Biochemist: The target is a DUF4221 family protein from Parabacteroides, possibly just one domain of it: MYFSRCFNGDKFIYSFFYEEDIFITSIDHNIVERVNVKSNYIDRVVMPNDYNGTLKSMCENPNYGNLLYDKYRDVYYRVCYLKTEIDNRENYMELWDFGRKIFSIIILDKNFNIIGETVFPEYTYNPNLMYIDEKGLYISENHYKNPNYDDDKLIFRLFRLCKSKEKYNDSAV

The starting design is a 73-residue minibinder: EIEKFEDDEDVTLEPDEEKVQVDLKDAISKALIKVIEKLFEQGKDNDNSKKALNKILKKIKEYAKDKDDDDDD

How does it sit?

Structural biologist: Every structure and binding effect here is computed, not measured. Two binder strands run along target residues 154 to 162, pairing backbone to backbone. Two helices and their connecting loop meet the target around L129, Y131 and the N-terminus.

Biochemist: What about L to K at binder position 13, with D to N at 16?

Structural biologist: L13 sits in a hydrophobic target pocket including I107, F120 and F159, while D16 forms a salt bridge with target R160. The predicted loss is large. No reliable pose emerges, probably because burying a charge is costly.

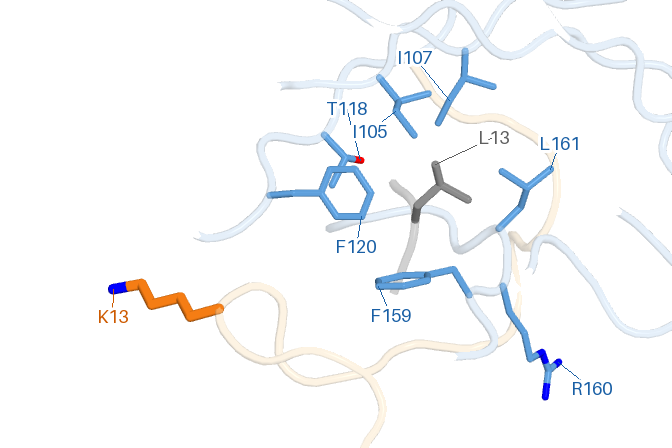
L to K at position 13, overlaid on the lead's pose near target I107, F120 and F159, with the old side chain gray, the new orange and the target blue. The close-ups each come from a single predicted structure, whose polar contacts are dashed; the text goes by what most predictions agree on, which may be fewer bonds.

Biochemist: And L to M at 13, with D to K at 47?

Structural biologist: L13 fills that pocket; D47 hydrogen-bonds to target F3's backbone. Predicted affinity is essentially unchanged, so the starting design stays. K47 loses those bonds, but M13 keeps all of leucine's contacts, presumably being similarly large and hydrophobic.

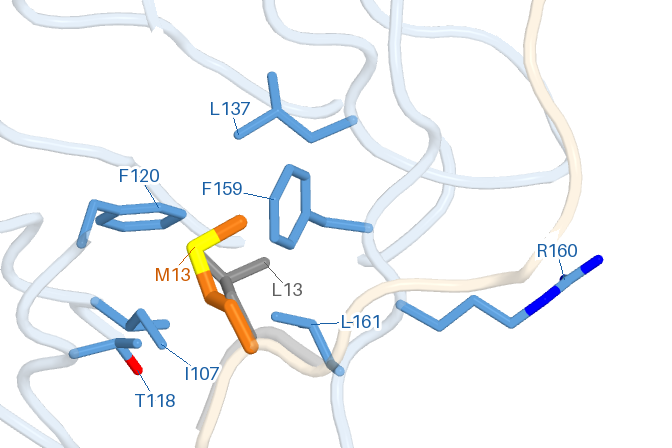
L to M at position 13, near target I107, F120 and F159.

Biochemist: L to S at 39, and Y to F at 63?

Structural biologist: L39, in the first helix, rests against target L129, M130, Y131 and F156; Y63 hydrogen-bonds to target D152. The modelled interaction gets weaker. Serine seems too small for that patch, and phenylalanine lacks the bonding hydroxyl.

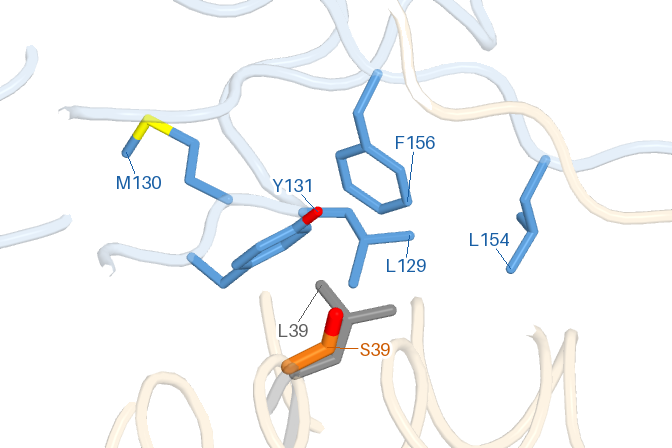
L to S at position 39, near target L129, Y131 and F156.

Biochemist: S to P at 49, plus K to N at 51?

Structural biologist: In the second helix, S49 hydrogen-bonds to target N66 and N128, and K51 pairs with target D97. This mutant is expected to be a weaker binder. All those links disappear, and proline may also strain the helix.

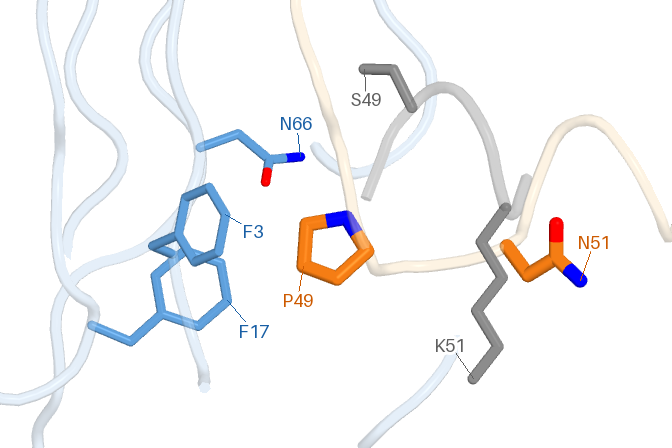
S to P at position 49 and K to N at 51, with the old binder overlaid, near target F17 and N66.

Biochemist: Suppose L goes to D at 13, and V to L at 22?

Structural biologist: L13 occupies the pocket, and V22 lies against target L154. Predicted affinity falls sharply. There is no trustworthy pose; the pocket probably resists negative charge too.

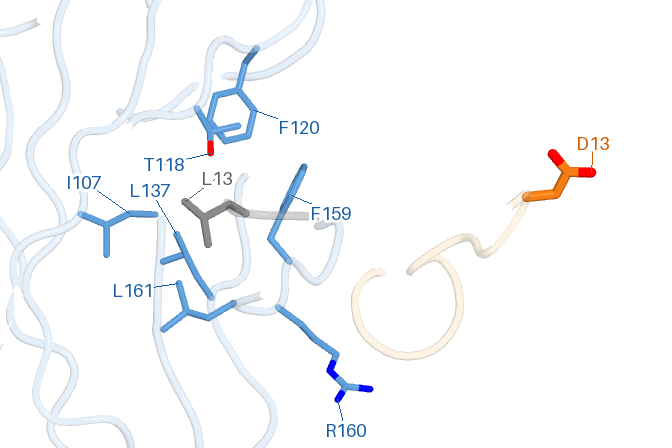
L to D at position 13, overlaid on the lead's pose near target F120 and F159.

Biochemist: K to V at 25, V to T at 35, N to T at 46, and Y to L at 63?

Structural biologist: K25 and Y63 engage target D152, V35 touches target F156, and N46 hydrogen-bonds to target S4 and R5. The result is a large predicted loss. Both threonines retain contacts, but the R5 bond goes and D152 loses both those partners, which may add up.

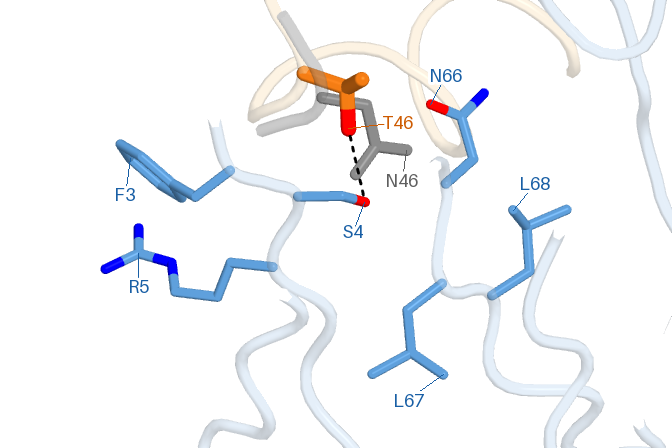
N to T at position 46, near target S4, R5 and N66.

Biochemist: How about L to T at 13, and E to R at 14?

Structural biologist: Next to L13's pocket, E14 pairs with target R160's backbone. These replacements are expected to reduce affinity. R14 preserves the pairing, and T13 adds a hydrogen bond to target T118, but likely leaves too much of the pocket empty.

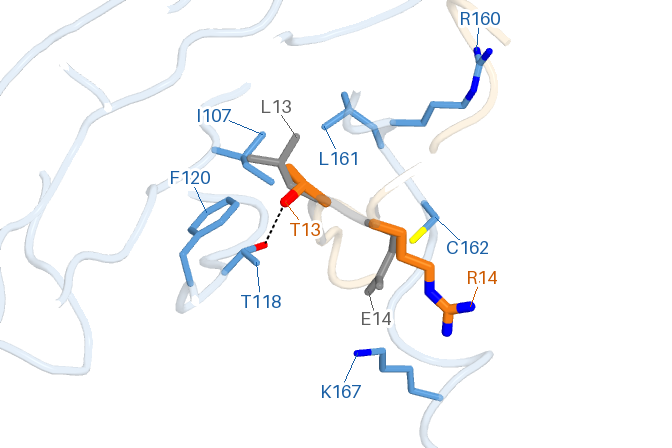
L to T at position 13 and E to R at 14, near target T118, F120 and R160.

Biochemist: K to W at 19, with K to I at 38?

Structural biologist: K19 pairs with target E141 but sits near the positive target R157. K38 touches target Y131 and pairs with D133. Predicted affinity rises, making this the current lead. W19 hydrogen-bonds to E141 and lies against R157, plausibly relieving repulsion, while I38 offers Y131 a nonpolar neighbor. Either could be responsible.

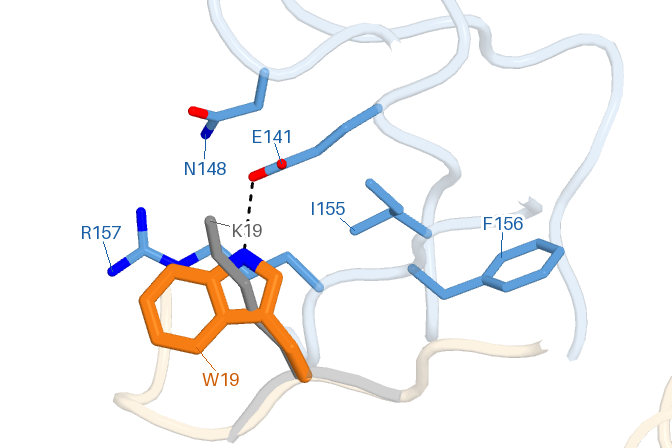
K to W at position 19, near target E141 and R157.

Biochemist: D to T at 8, V to F at both 20 and 35, and K to N at 51?

Structural biologist: D8 grazes the target, whose Y138, F156 and D97 meet V20, V35 and K51 respectively. The modelled interaction gets much weaker. Both rings gain contacts, but binder I38 loses target Y131, suggesting crowding. The D97 salt bridge also goes.

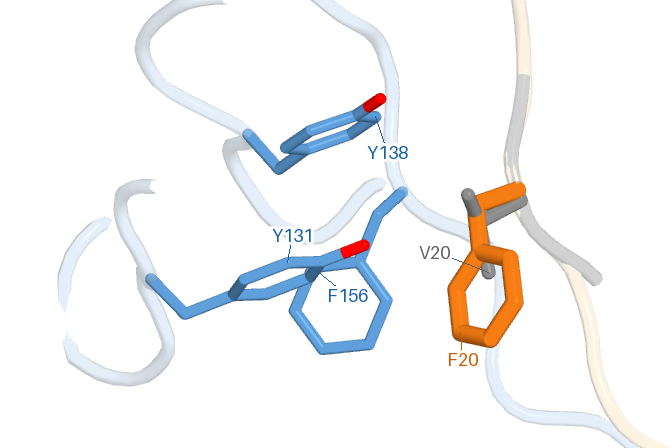
V to F at position 20, near target Y131, Y138 and F156.

Biochemist: E to L at 9, E to H at 14, D to F at 45, and Y to M at 63?

Structural biologist: E9 is peripheral, E14 pairs with the target strand, D45 forms a salt bridge with target R5, and Y63 bonds to target D152. Expect a far weaker binder. H14 keeps its pairing and L9 reaches target I115, so the lost R5 salt bridge and D152 bond are likelier causes.

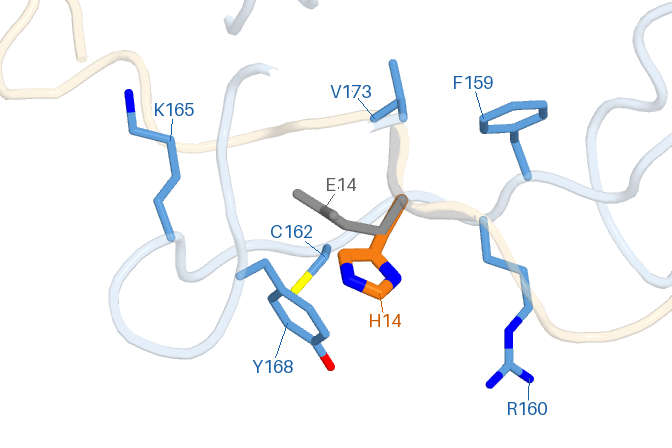
E to H at position 14, near target R160 and C162.

Biochemist: L to W at 39, and D to E at 47?

Structural biologist: L39 covers target L129, Y131 and F156; D47 bonds to target F3. Predicted affinity drops steeply. E47 only brushes F3, and W39 makes no lasting contact, perhaps being too bulky to fit.

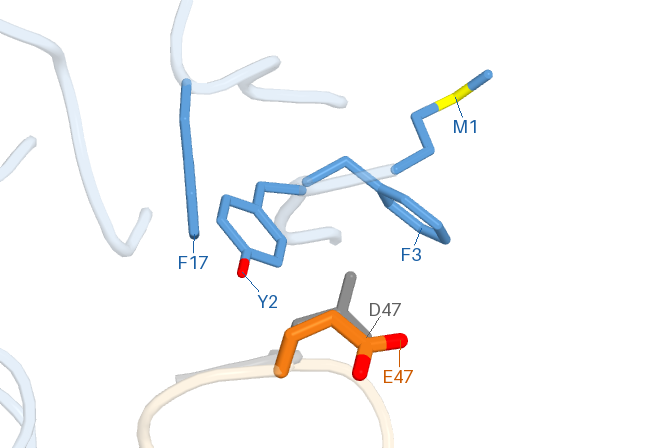
D to E at position 47, near target Y2 and F3.

Biochemist: D to L at 8, with L to Q at 39?

Structural biologist: D8 skims target G116, and L39 covers its hydrophobic patch. Together they are expected to reduce affinity greatly. L8 reaches target I115 and K163, but Q39 disengages, suggesting the patch disfavors polar groups.

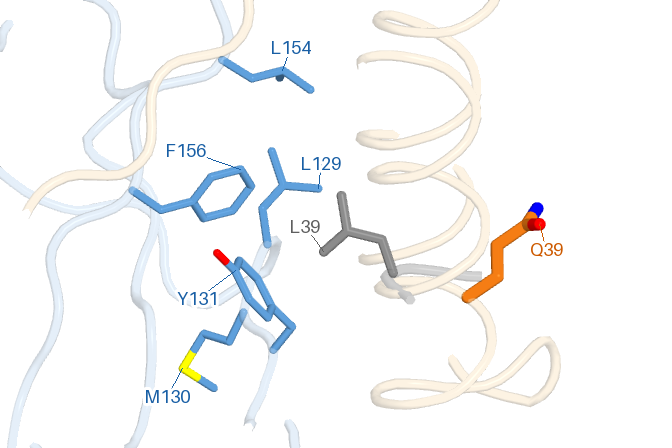
L to Q at position 39, near target L129, Y131 and F156.

Biochemist: L to K at 13, E to R at 14, V to M at 22, and D to N at 47?

Structural biologist: L13 fills the pocket, and the others bond to the backbone of target R160, L154 and F3. A large predicted loss follows. No dependable pose appears, as with every charged residue tried at 13.

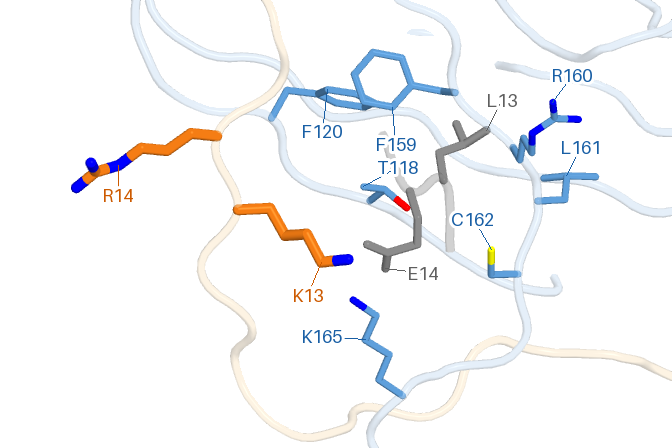
L to K at position 13 and E to R at 14, overlaid on the lead's pose near target F120 and R160.

Biochemist: L to Y at 24, and K to R at 59?

Structural biologist: L24 lies along target D152 to L154, and K59 pairs with target D151. The modelled interaction weakens greatly. Yet both keep their contacts, and R59 adds a salt bridge to D152, so the contacts don't explain it.

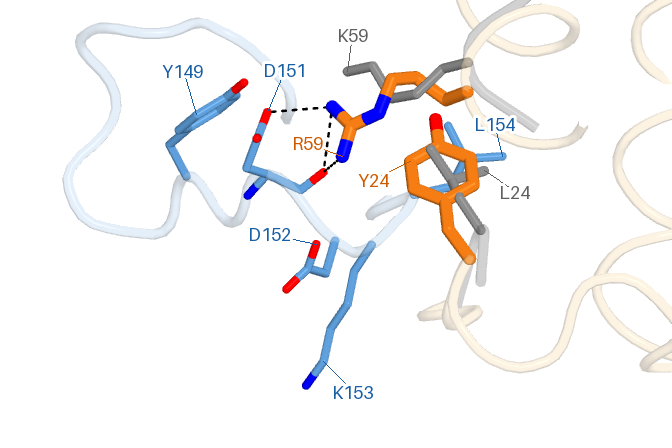
L to Y at position 24 and K to R at 59, near target D151, D152 and L154.

Biochemist: D to P at 10, P to A at 15, W to Q at 19, and D to G at 45?

Structural biologist: D10 bonds to target S164's backbone, P15 and W19 touch target R157, and D45 pairs with target R5. Predicted affinity falls. A15 and Q19 keep their contacts, but proline cannot donate a backbone hydrogen bond and glycine cannot form a salt bridge, which may explain it.

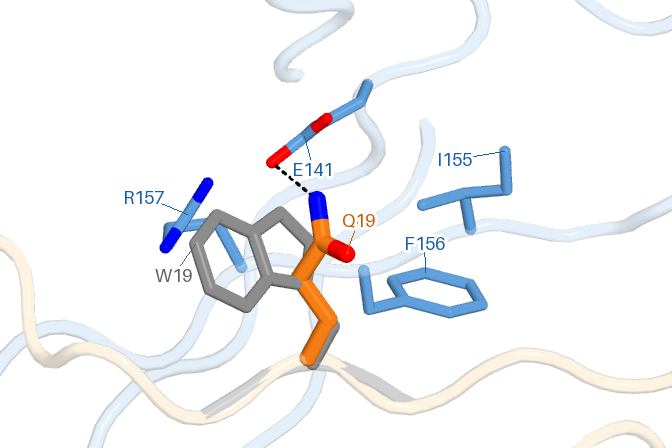
W to Q at position 19, near target E141 and R157.

Biochemist: D to R at 10, and V, D and N to L at 20, 45 and 46?

Structural biologist: D10 meets target S164 and V20 target Y138, while D45 and N46 grip target S4 and R5. This mutant is expected to be a much weaker binder. The leucines pack, but the loop loses its hydrogen bonds and salt bridge, which packing apparently cannot replace.

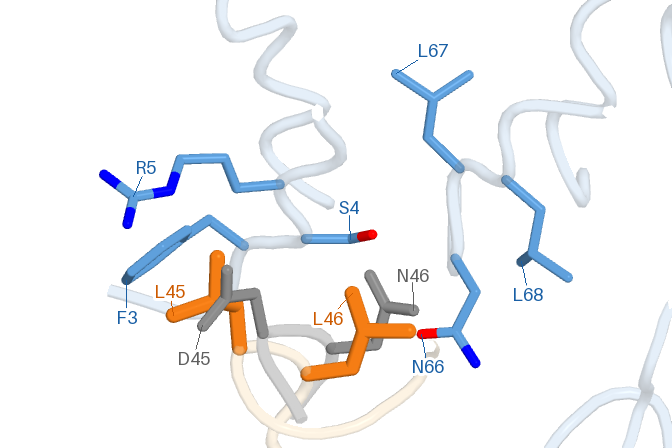
D to L at position 45 and N to L at 46, near target S4, R5 and N66.

Biochemist: E to Y at 1, E to D at 3, K to R at 25, and N to M at 48?

Structural biologist: E1 and E3 have no stable contacts, K25 pairs with target D152, and N48 meets target F17, Y81 and N128. This is a predicted gain and becomes the current lead. Y1 and D3 stay uninvolved and R25 loses the salt bridge, but M48 adds target Y2 and W96. Methionine plausibly suits these aromatics, though its effect isn't isolated.

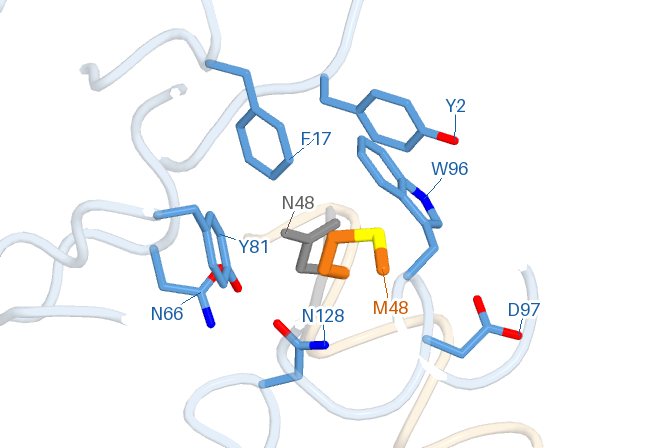
N to M at position 48, near target Y2, F17 and W96.

Biochemist: L to A at 13, D to S at 47, K to M at 51, and Y to F at 63?

Structural biologist: L13 fills the pocket; the others engage target F3, D97 and D152. Predicted affinity falls a long way. S47 keeps its hydrogen bonds, but the D97 and D152 links break, and alanine probably leaves a cavity.

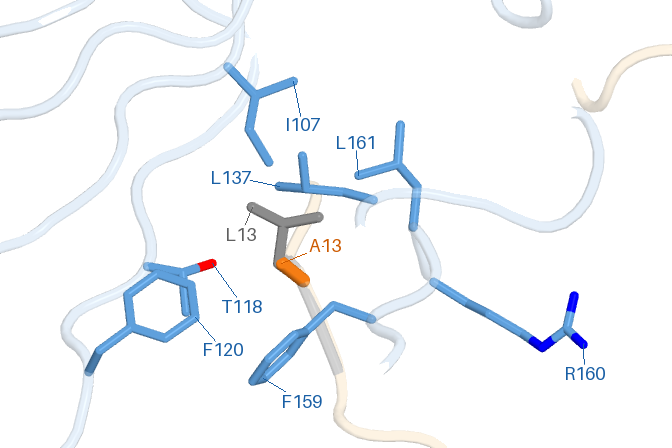
L to A at position 13, near target T118, F120 and F159.

Biochemist: Which design comes out best?

Structural biologist: The current lead, carrying Y1, D3, W19, R25, I38 and M48, is expected to be a far stronger binder than the start, with a confidently modelled interface: YIDKFEDDEDVTLEPDEEWVQVDLRDAISKALIKVIEILFEQGKDNDMSKKALNKILKKIKEYAKDKDDDDDD

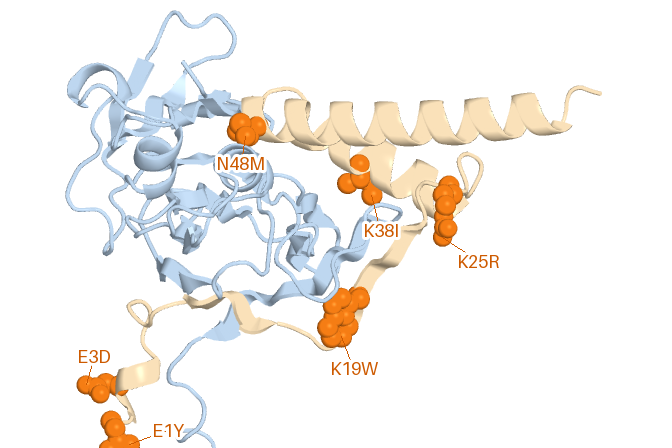
The final complex, with the target pale blue, the binder pale orange and changed side chains as orange spheres.

Biochemist: So what does this target want?

Structural biologist: The predictions favor paired strands anchored by leucine or methionine at binder position 13, with leucine at 39 on the target's L129, Y131 and F156 patch. They favor keeping D45, N46 and S49 as polar partners for the target's R5, S4 and N66, and K51 and Y63 for its D97 and D152. Tryptophan at 19, isoleucine at 38 and methionine at 48 accompany the predicted gains. Since replacements came in groups, individual effects remain inferences, but the predictions argue against charged or small residues at 13, polar or oversized ones at 39, and trading polar links for hydrophobic bulk.